# Reading a nanobody interface on an endonuclease domain-containing protein

The starting design is a nanobody set against a largely helical face of its target, an endonuclease domain-containing protein from an Ignavibacteria bacterium. Nothing here was made or assayed; all structures and binding effects are computed.

Target: MRNPYEQIDMIKIARQMRKKMTPAERKLWERLRGRRLGGFKFLRQHVVRDSIADFYCHELRLIIEVDGEAHQSPIQQERDDERDFQLAAHGYCTVRVSNADVLTDLDAVCERLLDLIYAEIDHLL

Starting nanobody: QVQLQESGGGLVQAGGSLRLSCAASGRTSSIDIMGWFRQAPGKEREFVAAVRWSGGSTYNADSVKGRFTISRDNAKNTVSLQMNSLKPEDTAVYYCAAIDKEFRGPGQYAYWGQGTQVTVSS

Numbering is sequential along each chain, not by an antibody scheme. The binder's Ile33, Ala50, Arg52, Ser57 and Tyr59 gather around target Phe85, while its Phe47 and Tyr109 meet target Ala89. Further along, CDR3 lays Phe103 on target His123 and Pro106 on target Leu60 and Glu120.

Each variant substitutes binder residues in the baseline, the best design so far.

## 1. Positions 51, 99 and 105

Valine 51 to threonine in CDR2 accompanies isoleucine 99 to methionine and glycine 105 to glutamine in CDR3. The originals only graze the target: Val51 at Phe85, Ile99 at Ala88, and Gly105 at Cys93, Leu116 and Glu120.

Predicted affinity decreases, and the starting design stays. The replacements make only glancing contacts, and binder Pro106 leaves target Leu60. A side chain at 105 may disturb the loop.

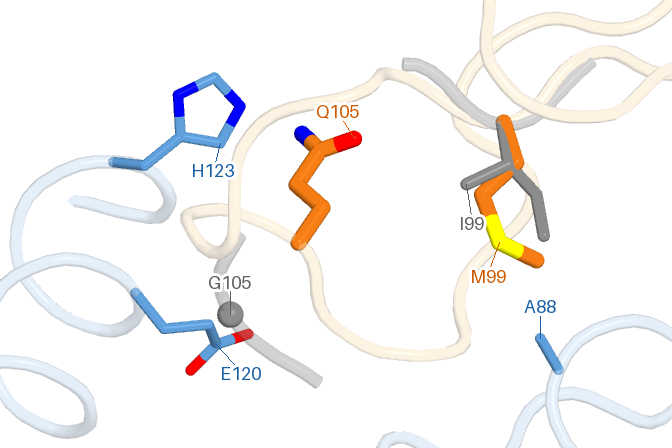
Glycine 105 to glutamine and isoleucine 99 to methionine, overlaid near target Ala88, Glu120 and His123, with old side chains gray, new ones orange and target residues blue. In every panel, a dashed line is a polar contact in that particular model; some don't hold up in repeat predictions, and the text doesn't count them.

## 2. Positions 59 and 106

Here the substitutions are tyrosine 59 to serine and proline 106 to leucine. Tyr59 hydrogen-bonds to target Arg49 and His90 and covers Phe85, Gln86 and Ala89; Pro106 rests on target Leu60 and Glu120.

The variant outperforms in silico and becomes the baseline. Ser59 keeps target Phe85 and hydrogen-bonds to Gln86. Leu106 reaches target Leu62, Cys93, Leu116 and Ile117, while its backbone bonds to Glu120. Burying leucine in that hydrophobic patch is a plausible source of the gain, though neither change is isolated.

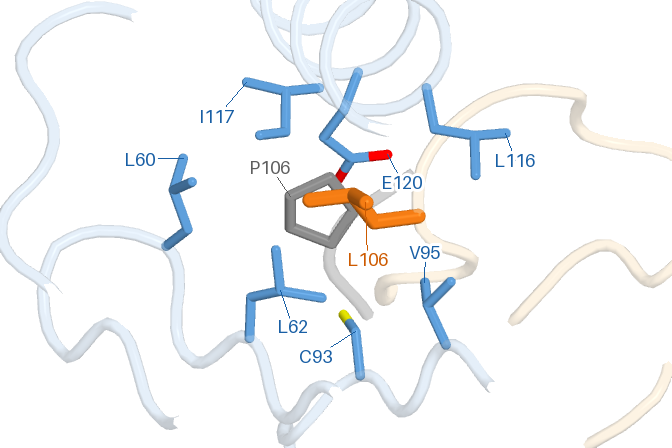
Proline 106 to leucine among target Leu60, Leu62, Cys93, Leu116, Ile117 and Glu120.

## 3. Positions 59, 99 and 103

This variant combines serine 59 to valine, isoleucine 99 to threonine and phenylalanine 103 to tyrosine. The old residues contact target Phe85 and Gln86, Ala88, and Glu120 and His123, respectively.

The set is predicted to be harmless, but no better, and is not kept. Val59 trades a hydrogen bond for packing, Thr99 loses contact, and Tyr103 adds hydrogen bonds to target Ala119 and Glu120. Gains and losses may cancel.

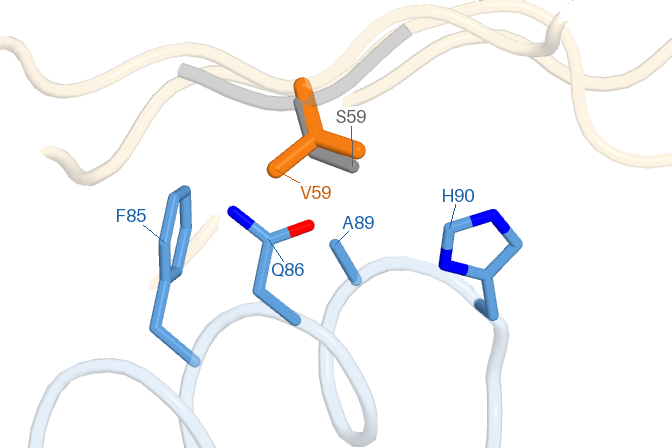
Serine 59 to valine beside target Phe85, Gln86, Ala89 and His90.

## 4. Positions 59, 104 and 106

Serine 59 to lysine comes with arginine 104 to asparagine and leucine 106 to isoleucine. Ser59 bonds to target Gln86, Arg104 brushes target Ala119, and Leu106 occupies the hydrophobic patch.

Predicted affinity decreases sharply, so the baseline holds. Lys59 lies along target Phe85, Gln86, Ala89 and His90 without the hydrogen bond, Asn104 finds no steady partner, and Ile106 misses target Ile117. A charge against partly apolar surface, or isoleucine's earlier branching, could be costly.

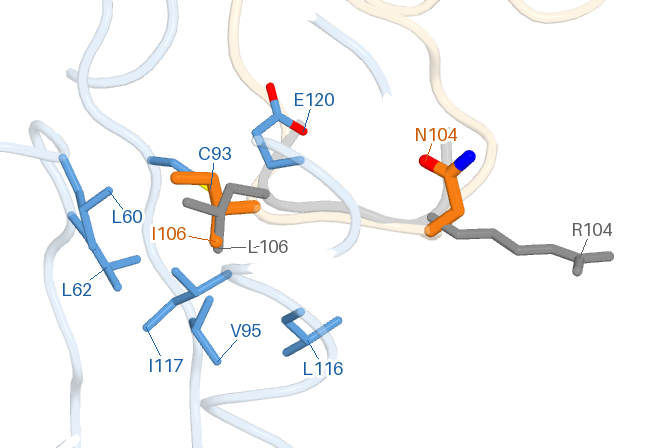
Leucine 106 to isoleucine and arginine 104 to asparagine, with target Leu62, Cys93, Leu116, Ile117 and Glu120.

## 5. Positions 32, 55 and 104

The substitutions are aspartate 32 to tyrosine in CDR1, glycine 55 to serine in CDR2 and arginine 104 to phenylalanine. Only Arg104 touches the target, lightly, at Ala119.

This combination is superior by the score and is carried forward. Tyr32 hydrogen-bonds to the backbone of target Phe85, Phe104 settles on target Leu116, and Ser55 makes no steady contact. Binder Arg52 also gains a salt bridge to target Glu78. The benefit may be spread over both ends of the interface.

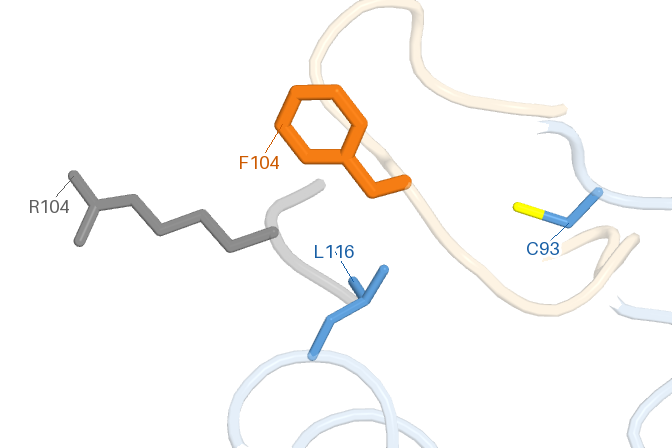
Arginine 104 to phenylalanine, overlaid beside target Cys93 and Leu116.

## 6. Positions 50 and 57

In CDR2, alanine 50 to phenylalanine is paired with serine 57 to lysine. Ala50 skims target Phe85 and Ala89; Ser57 sits against target Phe85 and hydrogen-bonds to Glu82.

The variant underperforms badly in silico and is dropped. It yields no reliable binding geometry. Perhaps the larger side chains cannot fit so close to the target helix.

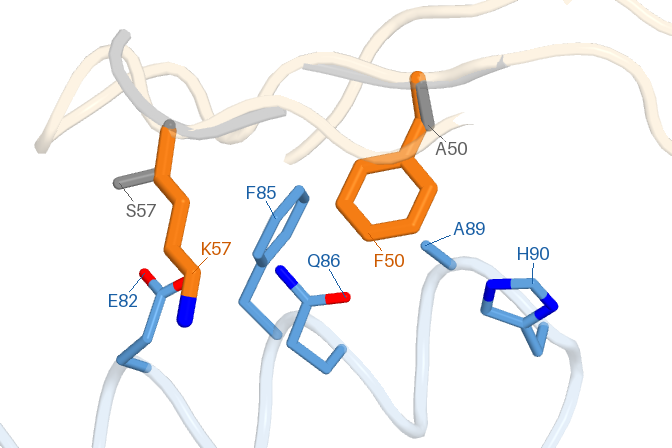
Alanine 50 to phenylalanine and serine 57 to lysine, laid onto the earlier pose near target Glu82, Phe85 and Ala89.

## 7. Positions 32, 104 and 109

Tyrosine 32 to arginine joins phenylalanine 104 to tryptophan and tyrosine 109 to valine. Tyr32 bonds to target Phe85, Phe104 meets target Leu116, and Tyr109 leans on target Ala89 while hydrogen-bonding to its backbone.

Together they are predicted to be very harmful, and none is retained. The pose is too uncertain to read, but valine cannot supply tyrosine's side-chain hydrogen bond, which may contribute.

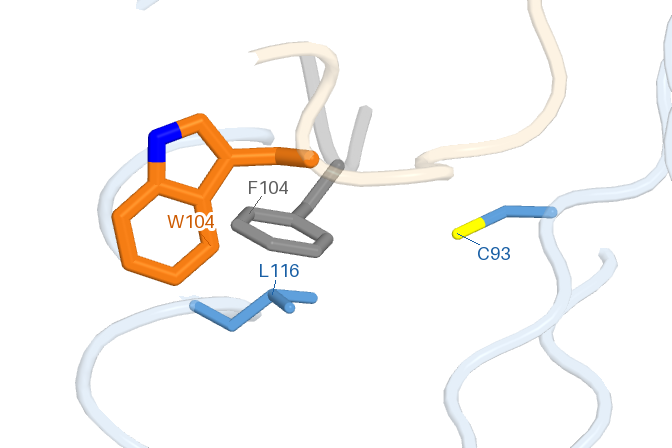
Phenylalanine 104 to tryptophan with target Cys93 and Leu116.

## 8. Positions 32, 105 and 109

Now the changes are tyrosine 32 to isoleucine, glycine 105 to leucine and tyrosine 109 to histidine. The tyrosines bond to the target backbone at Phe85 and Ala89, and Gly105 grazes target Cys93.

The result is far inferior by the score, leaving the baseline unchanged. No dependable pose emerges. Isoleucine lacks a hydroxyl, histidine is shorter than tyrosine, and leucine may constrain the loop; any could be responsible.

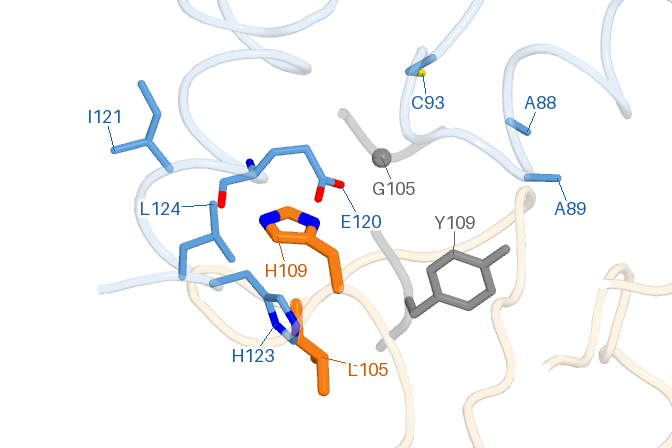
Tyrosine 109 to histidine and glycine 105 to leucine, laid onto the earlier pose near target Ala89, Cys93 and Glu120.

## 9. Positions 33, 99 and 109

This variant carries isoleucine 33 to leucine, isoleucine 99 to aspartate and tyrosine 109 to phenylalanine. Both isoleucines touch target Ala88, Ile33 also meets target Phe85, and Tyr109 holds target Ala89.

Predicted affinity decreases steeply, and the variant is discarded. Leu33 and Asp99 both lose target Ala88, and Phe109, lacking the hydroxyl, only skims Ala88 and Ala89. New contacts from binder Phe104, Leu106 and Gly107 apparently cannot offset a looser grip on this helix.

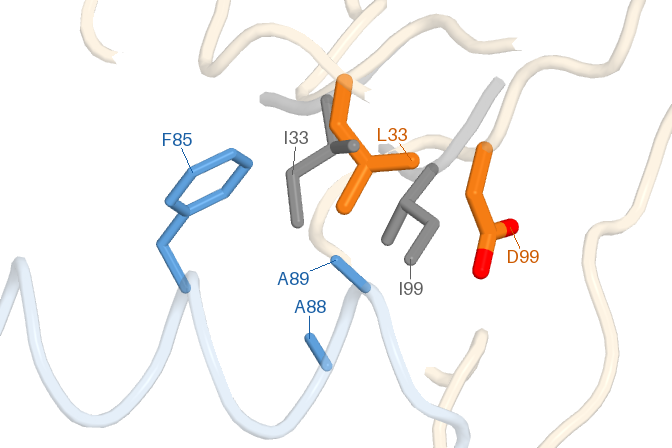
Isoleucine 33 to leucine and isoleucine 99 to aspartate near target Phe85, Ala88 and Ala89.

## 10. Positions 99 and 110

Isoleucine 99 to leucine is tried with alanine 110 to proline. The originals lightly touch target Ala88 and His123, respectively.

The score is essentially level, and the baseline stays. Leu99 keeps its faint contact, Pro110 has none, and the backbone of binder Phe104 gains a bond to target Glu120. Both substituted positions seem peripheral.

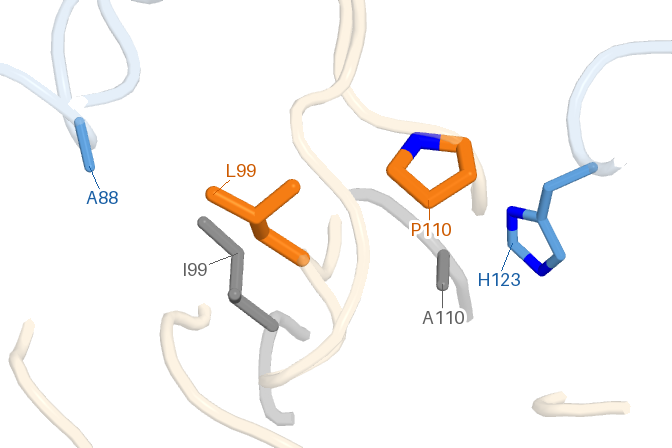
Isoleucine 99 to leucine and alanine 110 to proline with target Ala88 and His123.

## 11. Positions 52, 57 and 105

Arginine 52 to histidine accompanies serine 57 to tyrosine and glycine 105 to tryptophan. Arg52 forms salt bridges with target Glu78, Asp81 and Glu82; Ser57 bonds to target Glu82; Gly105 brushes target Cys93.

The variant underperforms in silico and is set aside. Trp105 spreads across the hydrophobic patch, including target Leu62, Val95 and Ile117, but His52 loses the salt bridges and Tyr57 the hydrogen bond. The added packing probably does not repay those polar losses.

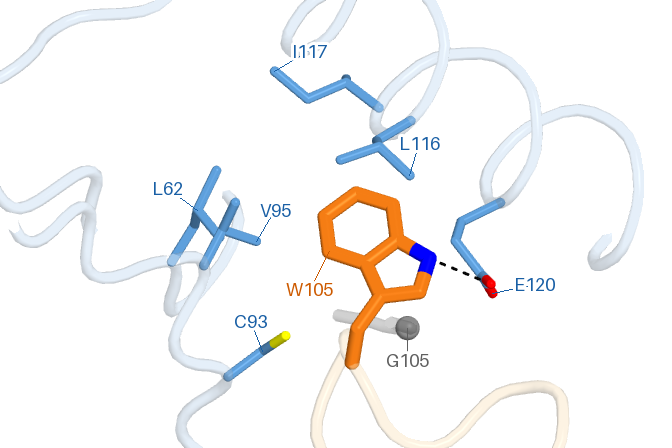
Glycine 105 to tryptophan among target Leu62, Cys93, Val95, Leu116, Ile117 and Glu120.

## 12. Positions 58 and 104

The pair here is threonine 58 to isoleucine and phenylalanine 104 to methionine. Thr58 bonds through its backbone to target Gln86, and Phe104 rests on target Leu116.

Predicted affinity hardly moves, and neither is adopted. Ile58 preserves the bond, which needs no particular side chain. Met104 touches target Leu116 more lightly, at little apparent cost.

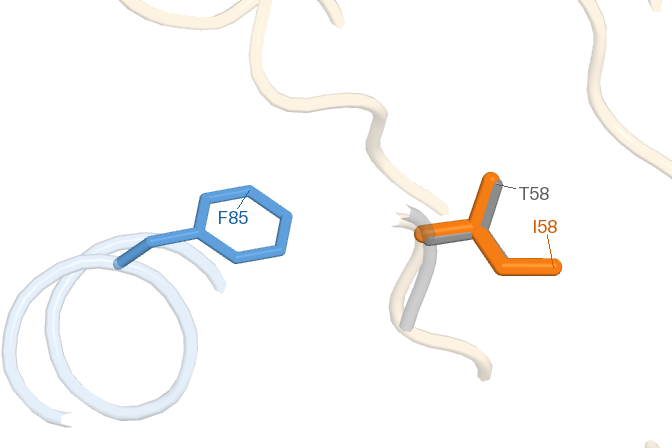
Threonine 58 to isoleucine near target Phe85.

## 13. Positions 100, 102 and 110

Within CDR3, aspartate 100 to serine and glutamate 102 to arginine join alanine 110 to proline. Neither acidic residue has a steady partner, and Ala110 skims target His123.

The combination is predicted to be helpful and becomes the baseline. Ser100 remains free, while Arg102 and Pro110 just reach target Glu120 and His123. Binder Phe103 gains target Ala119, and Phe104 gains target Cys93 and a backbone bond to Glu120. Since Pro110 appeared in the neutral variant 10, the likelier cause is less negative charge near target Glu120.

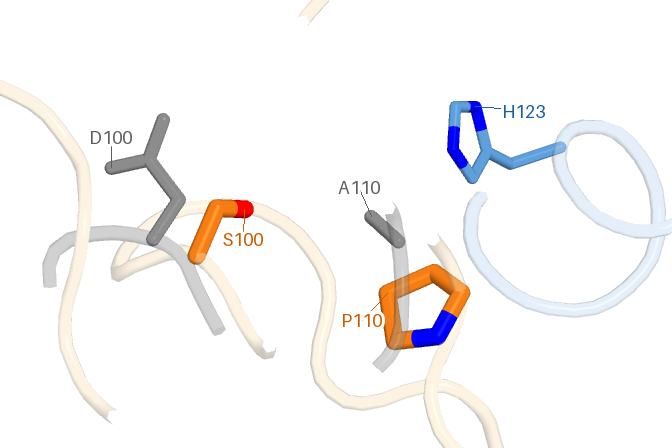
Alanine 110 to proline and aspartate 100 to serine with target His123.

## 14. Positions 33 and 109

Isoleucine 33 to histidine is combined with tyrosine 109 to serine. Ile33 lies against target Phe85 and Ala88, and Tyr109 bonds to target Ala89.

By the score this variant is greatly inferior, and the baseline stands. Its placement on the target is unresolved. Histidine may be too polar for that surface, and serine's hydroxyl probably falls short of where tyrosine's reaches.

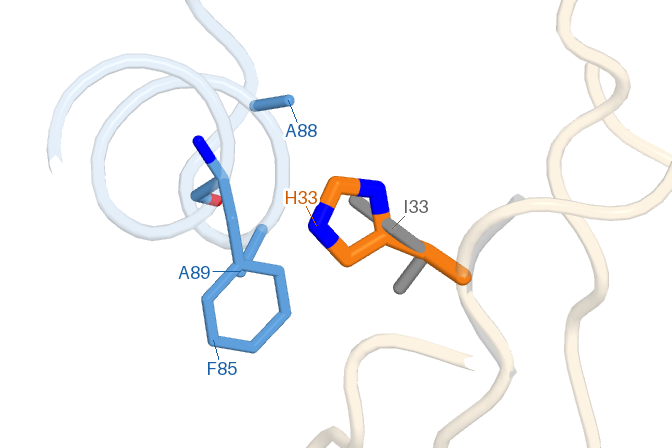
Isoleucine 33 to histidine, laid onto the earlier pose near target Phe85, Ala88 and Ala89.

## 15. Positions 52, 106 and 109

The substitutions are arginine 52 to threonine, leucine 106 to isoleucine and tyrosine 109 to phenylalanine. Arg52 engages the target's acidic cluster, Leu106 by now sits against target Leu60, Glu120, Ile121 and Leu124, and Tyr109 bonds to target Ala89.

Predicted affinity decreases drastically, and the variant is not kept. No credible pose remains. Losing both the charge and the Tyr109 hydroxyl could explain this, although Ile106 also featured in the much poorer variant 4.

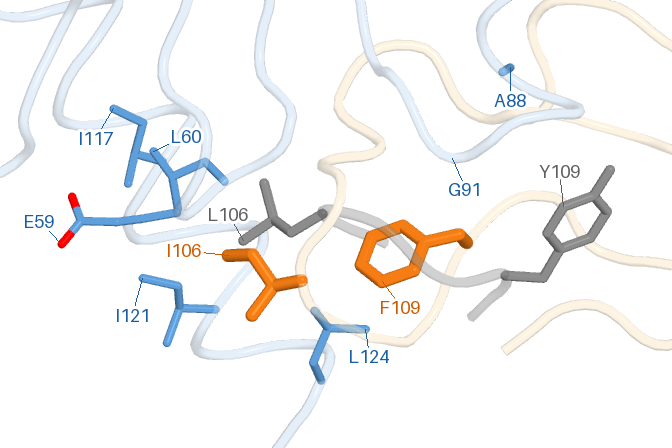
Leucine 106 to isoleucine and tyrosine 109 to phenylalanine, with target Leu60, Ala88, Gly91, Ile121 and Leu124.

## The resulting design and what the target prefers

Variant 13 is the best overall, accumulating the substitutions of variants 2, 5 and 13. It is far superior to the start by the score, with a confidently predicted interface.

Final nanobody: QVQLQESGGGLVQAGGSLRLSCAASGRTSSIYIMGWFRQAPGKEREFVAAVRWSSGSTSNADSVKGRFTISRDNAKNTVSLQMNSLKPEDTAVYYCAAISKRFFGLGQYPYWGQGTQVTVSS

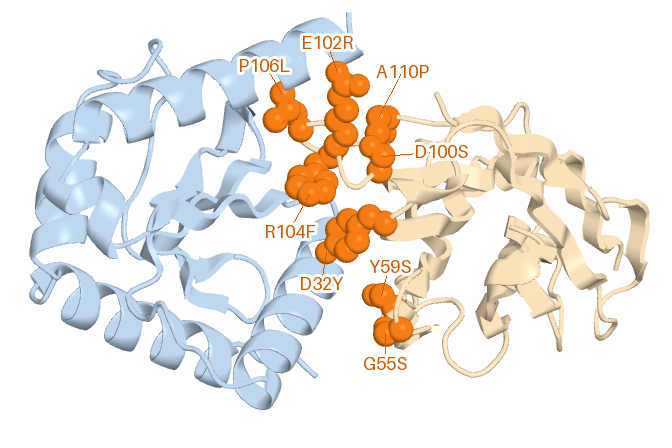
The final complex, with the target pale blue, the binder pale orange and side chains that differ from the start as orange spheres.

The predictions favor a binder that grips two neighboring target helices. On the first, they favor Arg52 facing target Glu78, Asp81 and Glu82, Ile33 and Phe47 covering the surface from target Phe85 to His90, and Tyr32 and Tyr109 bonding to the target backbone. Small side chains suit binder positions 50, 57 and 59.

Around the helix bearing target Glu120, they favor leucine at binder position 106, an aromatic at 103, phenylalanine or methionine at 104, glycine at 105, and a less acidic CDR3.

They disfavor replacing binder Tyr109, Arg52, Ile33 or Gly105, putting isoleucine at 106, and adding bulk at 50 or 57. Every such variant scores lower, but each also carries other substitutions, so these remain inferences.